Designing a minibinder for an Acinetobacter core-binding domain

A phenylalanine on one of the target's helices, neighboured by a proline and a methionine, is the landmark of this site. The target is a core-binding (CB) domain-containing protein from Acinetobacter, possibly just one domain of it, and the binder is a 70-residue helical miniprotein. Nothing here is measured: every structure and outcome is a prediction.

Target sequence: MKLPKAIKRGDSWRICVNFNNKRHTSTHDTEKQATEWAARKLIELKDADKNKDNNQLPQHTYKEAIEYYMAHVTPKKKGARWETLRYKKLLRENVDLVNTYLEDLKPIQFSQFRDKRLKEVTSTSVNREMELLSAVLHHAIRELGWLRAPYDYC

Starting binder: SFELARILLMFGEDMVRNSPDPNPDDFRDLARMIRALRAGDRRALKRAYGRLYDRYREAMERREERRRRQ

This is the structural model for those sequences.
């Protein structure tokens, strides 16, 4: 998106920023002030638009997704008691990860989890824990729509 | 988001690596995920991940059944 040109109006300068079919107009004492306002306004509008896209979906933490899964999915499985205990342990021992909003999750958080746990338990146990984490995320995307998945926005 | 797509790819790689019942389609779907990520093709990414995940879950369930019988 290009910056608009300021137009001189008597002793002042008028400028208009169009964004998402809305006009934003301001008047300034100098051309430089008008241009600077337009640049800041465009950044502000882009940041607000990004937040609006994030707000099209409910904001949920990983903890909320895990708790939902434990309440609605885990009870239907064989081994539900074991799986519930494992999720409770994950919630207790990974406070920073589970309190992350789903939309803010990053691959590094899962790499760090895996690396830490490999120092404490067998690779088979770590793989099991990674499966528990991925099942919750998959359910949140596929069944709940709690995450802006890459395929929901073209 | 782009970060979500990278997380899904990471899980997909783990599923291929750790499958107890390897299937040639696992590798094909992982390759499809990589191509979809590069192309920004979010629907192709979802479809490939979904197939890989479902097949992996079925393989894990078969392994659990075998262990219970032993």
């Amino acid at each position: 998106m290009k910056l608009p040109k300021a137009i001189k109006r008597g002793d002042s300068w008028r400028i208009c920023v169009n964004f998402n079919n809305k006009r934003h107009t301001s008047t300034h004492d100098t051309e430089k002030q008008a241009t600077e306002w337009a640049a800041r306004k465009l950044i502000e509008l882009k940041d607000a638009d990004k937040n609006k896209d994030n707000n099209q979906l409910p904001q949920h933490t990983y903890k909320e997704a895990i708790e939902y899964y434990m309440a609605h999915v885990t009870p239907k499985k064989k081994g539900a008691r074991w799986e519930t205990l494992r999720y409770k342990k994950l919630l207790r021992e990974n406070v920073d990860l589970v309190n992350t909003y789903l939309e803010d999750l990053k691959p590094i958080q899962f790499s760090q989890f895996r690396d830490k746990r490999l120092k404490e338990v067998t690779s088979t146990s770590v793989n099991r824990e990674m499966e528990l984490l991925s099942a919750v995320l998959h359910h949140a995307i596929r069944e709940l729509g709690w995450l802006r998945a890459p395929y929901d926005y073209c | 988001s782009f970060e979500l797509a990278r997380i899904l790819l990471m899980f997909g790689e783990d599923m291929v690596r750790n499958s107890p019942d390897p299937n040639p389609d696992d590798f094909r779907d992982l390759a499809r995920m990589i191509r979809a990520l590069r192309a920004g093709d979010r629907r192709a990414l979802k479809r490939a991940y979904g197939r890989l995940y479902d097949r992996y879950r079925e393989a894990m369930e078969r392994r659990e059944e075998r262990r219970r019988r032993q």

The binder's first helix lies against that phenylalanine, target F110, while its third runs past target E131, H138 and R142. Each trial edits the template, meaning the best design so far, and is compared with it.

Problem 1. What does Y53->F/R68->Y, in the binder's third helix, do?

Solution. The predicted effect is neutral, and the template stays. F53 meets target A135 and H138 as the tyrosine did, suggesting that the hydroxyl is dispensable. Y68 still touches target K78 without the like-charge pairing, but no net benefit appears.

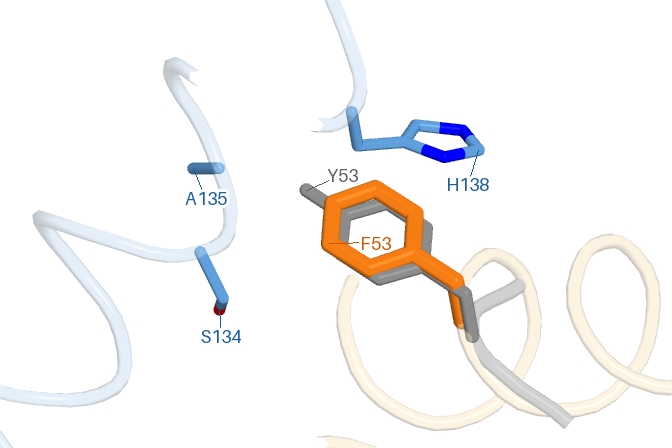
Binder edit Y53->F beside target S134, A135 and H138, with the old side chain gray, the new one orange and target residues blue. Throughout, dashed lines are the polar contacts of just the one model drawn; only those that persist from model to model count as bonds in the text.

Problem 2. How does I7->F, in the first helix, fare?

Solution. It underperforms badly in silico and is dropped. Binder I7 nestles among target L105, K106, P107 and F110, whereas the variant cannot be placed reliably. The rigid ring is probably too bulky for that niche.

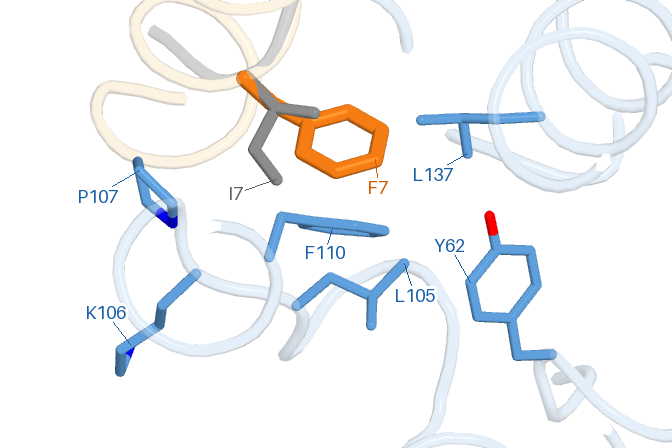
I7->F, overlaid on the template's pose, near target L105, K106, P107 and F110.

Problem 3. What follows from Y49->W/G50->I in the third helix?

Solution. Predicted affinity increases, and this becomes the template. W49 keeps the tyrosine's contact with target H138, and I50 reaches target R142 where glycine had no steady partner, although binder R6 leaves target P107. Added nonpolar surface may explain the gain, but neither edit is tested alone.

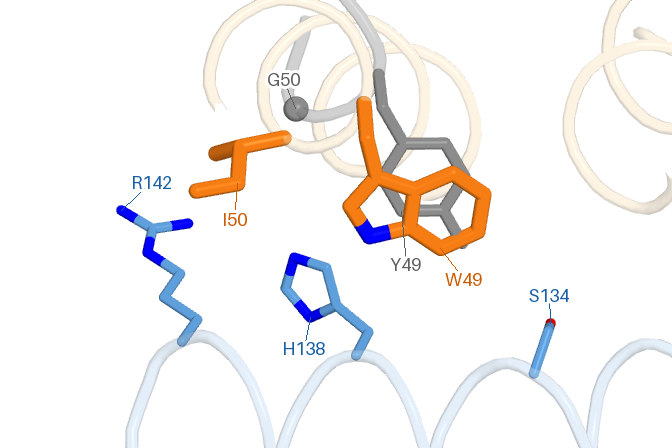
Y49->W/G50->I with target S134, H138 and R142.

Problem 4. What happens with Y53->L?

Solution. The predicted effect is strongly negative, so Y53 stays. Its ring rests against target A135 and H138, and with leucine no dependable binding arrangement emerges. Since phenylalanine was tolerated, this spot seems to need a broad, flat ring and not just hydrophobicity.

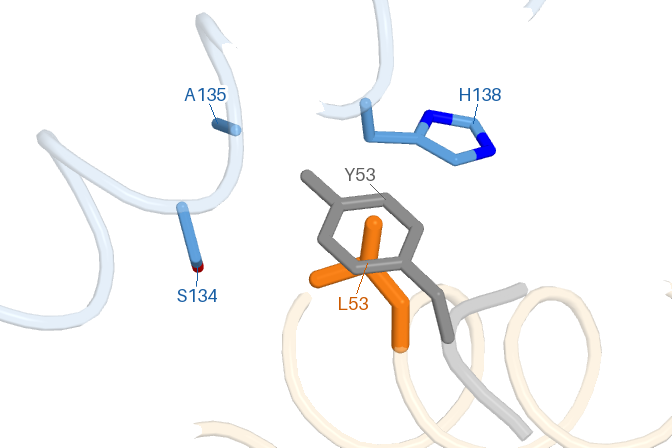
Y53->L with target S134, A135 and H138.

Problem 5. How does L8->F/M10->I, in the first helix, compare?

Solution. Predicted affinity decreases sharply, and the pair is discarded. Binder L8 touches target I141 and binder M10 touches target F110, but the variant's placement is uncertain. Either a bulkier ring or a stiffer, branched side chain could spoil the fit.

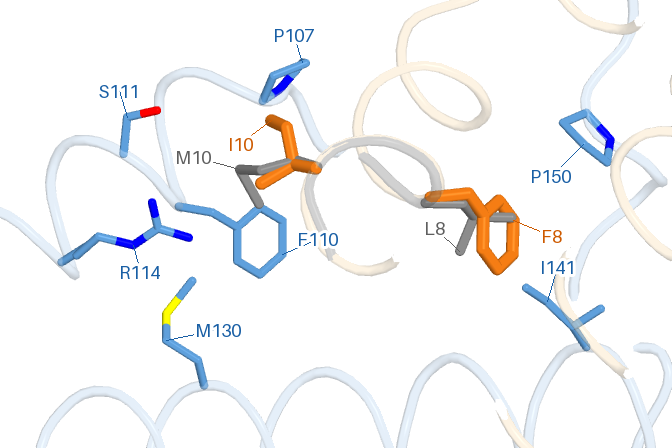
L8->F/M10->I, overlaid on the template's pose, near target F110, M130 and I141.

Problem 6. What comes of E3->N/R47->E, in the first and third helices?

Solution. The variant outperforms the template in silico and replaces it. N3 keeps the glutamate's contact with target P107 and adds target K106. Binder R6 returns to P107, while binder W49 loses target H138. Position 47 has no steady partner before or after. The snugger first helix may help, though the credit cannot be divided.

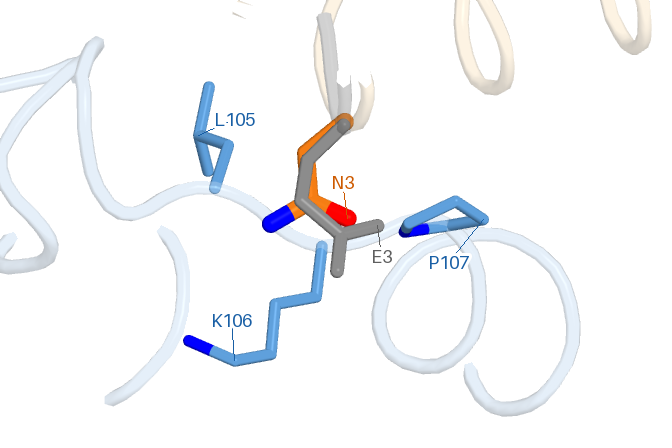
E3->N with target L105, K106 and P107.

Problem 7. What is the effect of M60->K in the third helix?

Solution. The predicted effect is positive, and K60 is carried forward. Methionine only grazes target E131, whereas lysine forms a salt bridge with it. Giving that acid an oppositely charged partner is the likely benefit.

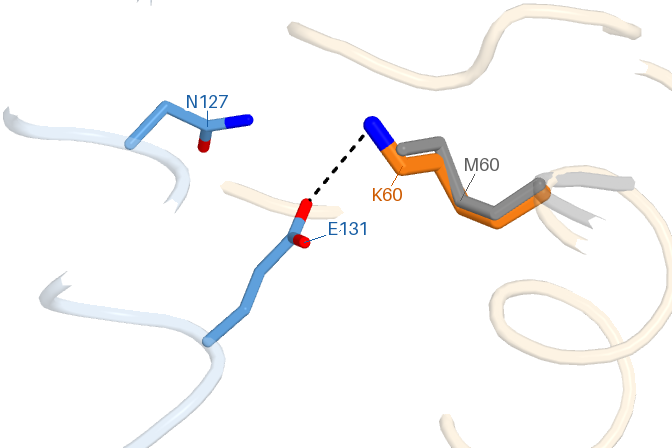
M60->K with target N127 and E131.

Problem 8. And R57->N, one helical turn earlier?

Solution. Predicted affinity decreases, so R57 remains. In this template the arginine also forms a salt bridge with target E131. Asparagine, short and neutral, finds no lasting contact, which plausibly accounts for the loss.

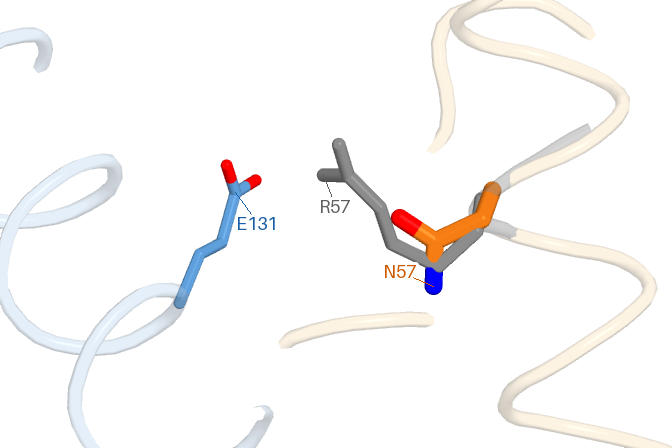
R57->N with target E131.

Problem 9. What does F11->W/D14->N do in the first helix?

Solution. It underperforms by a wide margin in silico and is rejected. Binder F11 sits against target F110, M130 and S134, and binder D14 forms a salt bridge with target R114. The variant has no trustworthy docked structure. Crowding by tryptophan, loss of the acid's charge, or both could be responsible.

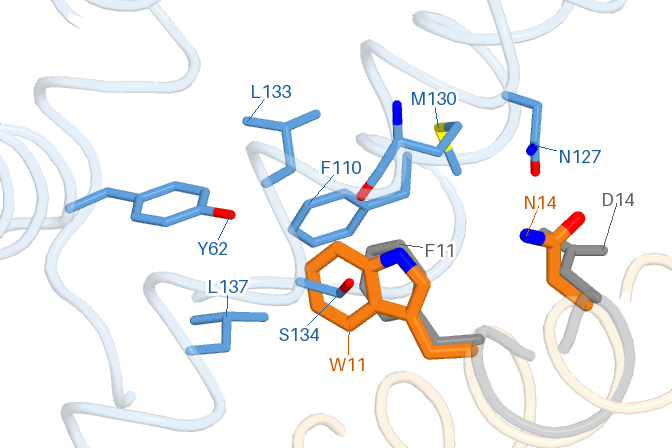
F11->W/D14->N, overlaid on the template's pose, near target F110, M130, S134 and L137.

Problem 10. How does K60->L/R68->E fare in the third helix?

Solution. The predicted effect is negative, and the template is unchanged. E68 turns a like-charge pairing with target K78 into a salt bridge. However, L60 touches target E131 without lysine's bridge, and binder R57 loses its own bridge to E131 and ends up near the positive target K77. The losses at E131 appear to outweigh the new pair.

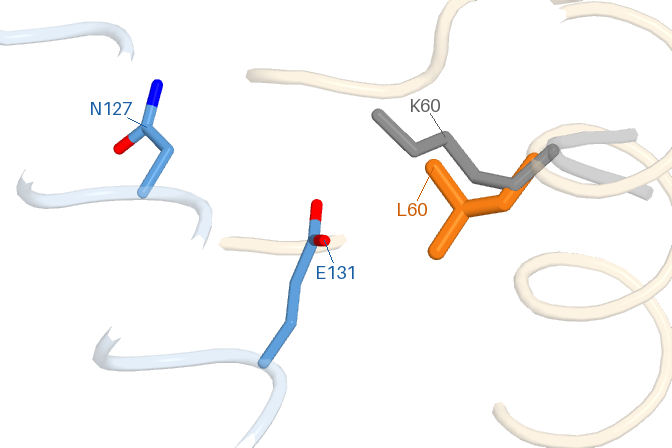
K60->L with target N127 and E131.

Problem 11. What results from I7->M/I50->K, in the first and third helices?

Solution. Predicted affinity decreases steeply, and neither edit is kept. The complex becomes too uncertain to read new contacts. Methionine may fit poorly where I7 meets target L105, K106, P107 and F110. Binder I50 lies against target H138 and R142, where a lysine could be repelled by the arginine.

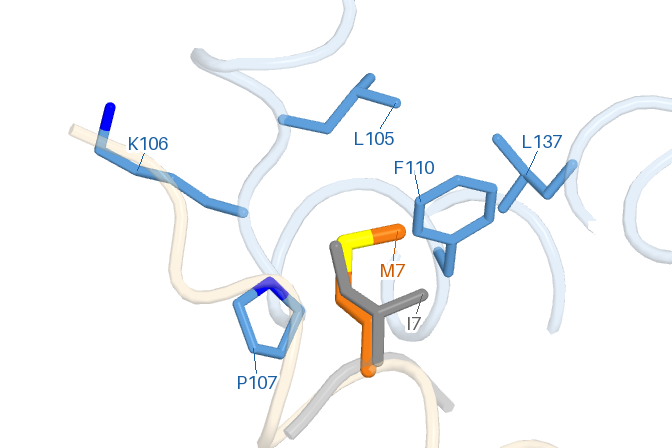
I7->M, overlaid on the template's pose, near target L105, K106, P107 and F110.

Problem 12. What about R42->E, near the start of the third helix?

Solution. The predicted effect is heavily negative, so R42 stays. Arginine lies against target P150, while glutamate only brushes target A149, and binder W49 loses the hydrogen bond it makes to target H138 in this template. The long side chain probably helps seat the helix against this target loop.

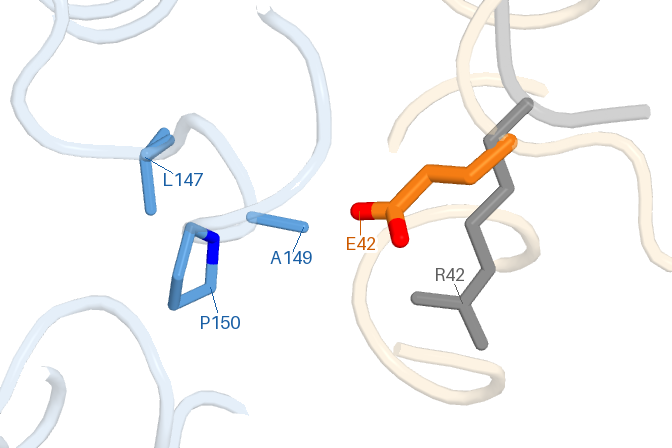
R42->E with target L147, A149 and P150.

Problem 13. How does F11->I/Y53->F, spanning both helices, compare?

Solution. In silico it underperforms severely and is set aside. No reliable structure shows what replaces the contacts of F11 with target F110, M130 and S134, or of Y53 with target A135 and H138. Because F53 was tolerated earlier, suspicion falls on I11, which may be too small to stand in for the ring.

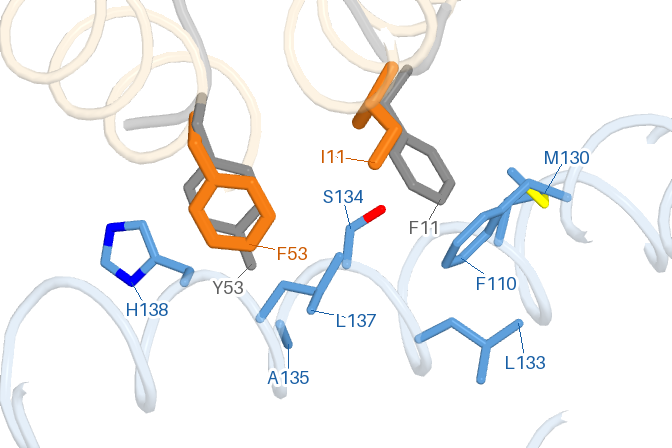
F11->I/Y53->F with target F110, M130, S134, A135 and H138.

Problem 14. What does D41->T/Y53->H do, with position 41 in the loop before the third helix?

Solution. Predicted affinity decreases, and the template stands. T41 skims target D152, where the aspartate had no steady contact. H53 keeps target H138 and hydrogen-bonds to target S134, but gives up target A135. Binder F11 gains target L133, while the bonds from binder W49 to H138 and binder R57 to target E131 disappear. A smaller, polar ring may cover this patch less well, though T41 could contribute.

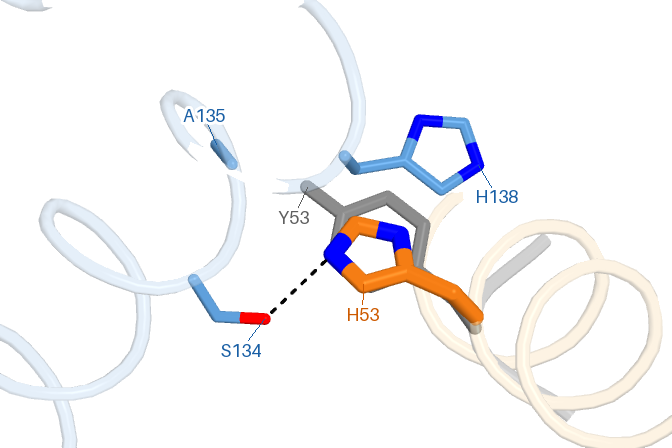
Y53->H with target S134, A135 and H138.

Problem 15. What follows from R6->L/L8->R in the first helix?

Solution. The variant underperforms drastically in silico and is not retained. Binder R6 touches target P107 and binder L8 touches target I141, but after the exchange the binder's position is unresolved. Putting a charge against nonpolar I141 is a plausible cause, although the edits are not separated.

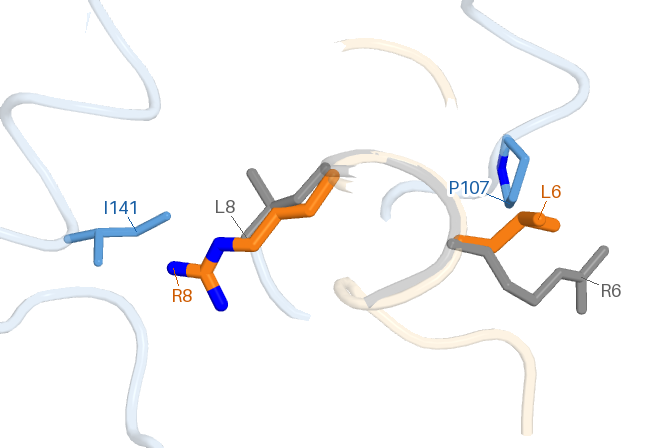
R6->L/L8->R, overlaid on the template's pose, near target P107 and I141.

Problem 16. What is the effect of K46->I/Y53->F in the third helix?

Solution. Predicted affinity increases, and both edits enter the template. Position 46 moves from target I141 to target A149, F53 adds target S134 to A135 and H138, and binder R42 gains a hydrogen bond to the backbone of target R148. Binder W49 loses its hydrogen bond to H138, and binder R57 its salt bridge to target E131. Better nonpolar fit may compensate, but neither edit can be credited alone.

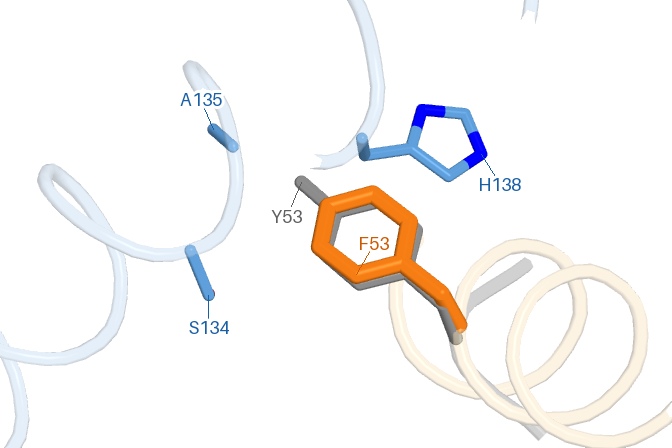
Y53->F with target S134, A135 and H138.

This last template is the best design overall. It carries E3->N/K46->I/R47->E/Y49->W/G50->I/Y53->F/M60->K, has a confidently modelled interface, and far outperforms the starting binder in silico.

Final binder: SFNLARILLMFGEDMVRNSPDPNPDDFRDLARMIRALRAGDRRALIEAWIRLFDRYREAKERREERRRRQ

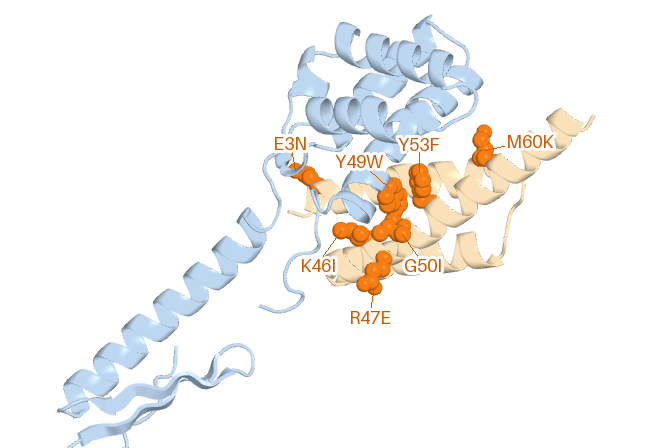
The final complex, with the target pale blue, the binder pale orange and side chains that differ from the start as orange spheres.

The predictions favor a closely fitted first helix: isoleucine at binder position 7 against target L105, P107 and F110, and phenylalanine at 11 against target F110, M130 and L137. Binder L8, M10 and D14, the last paired with target R114, seem worth keeping, though they are changed only in paired edits.

On the third helix, they favor phenylalanine or tyrosine at 53 over target A135 and H138, with nonpolar side chains at 46, 49 and 50, arginine at 42 against the target loop around P150, and lysine at 60 facing target E131. Arginine is preferred to asparagine at 57, although its salt bridge does not persist. They argue against extra bulk at 7, resizing the ring at 11, leucine at 53, an acid at 42, and giving up the charge pairing at target E131 for one at target K78.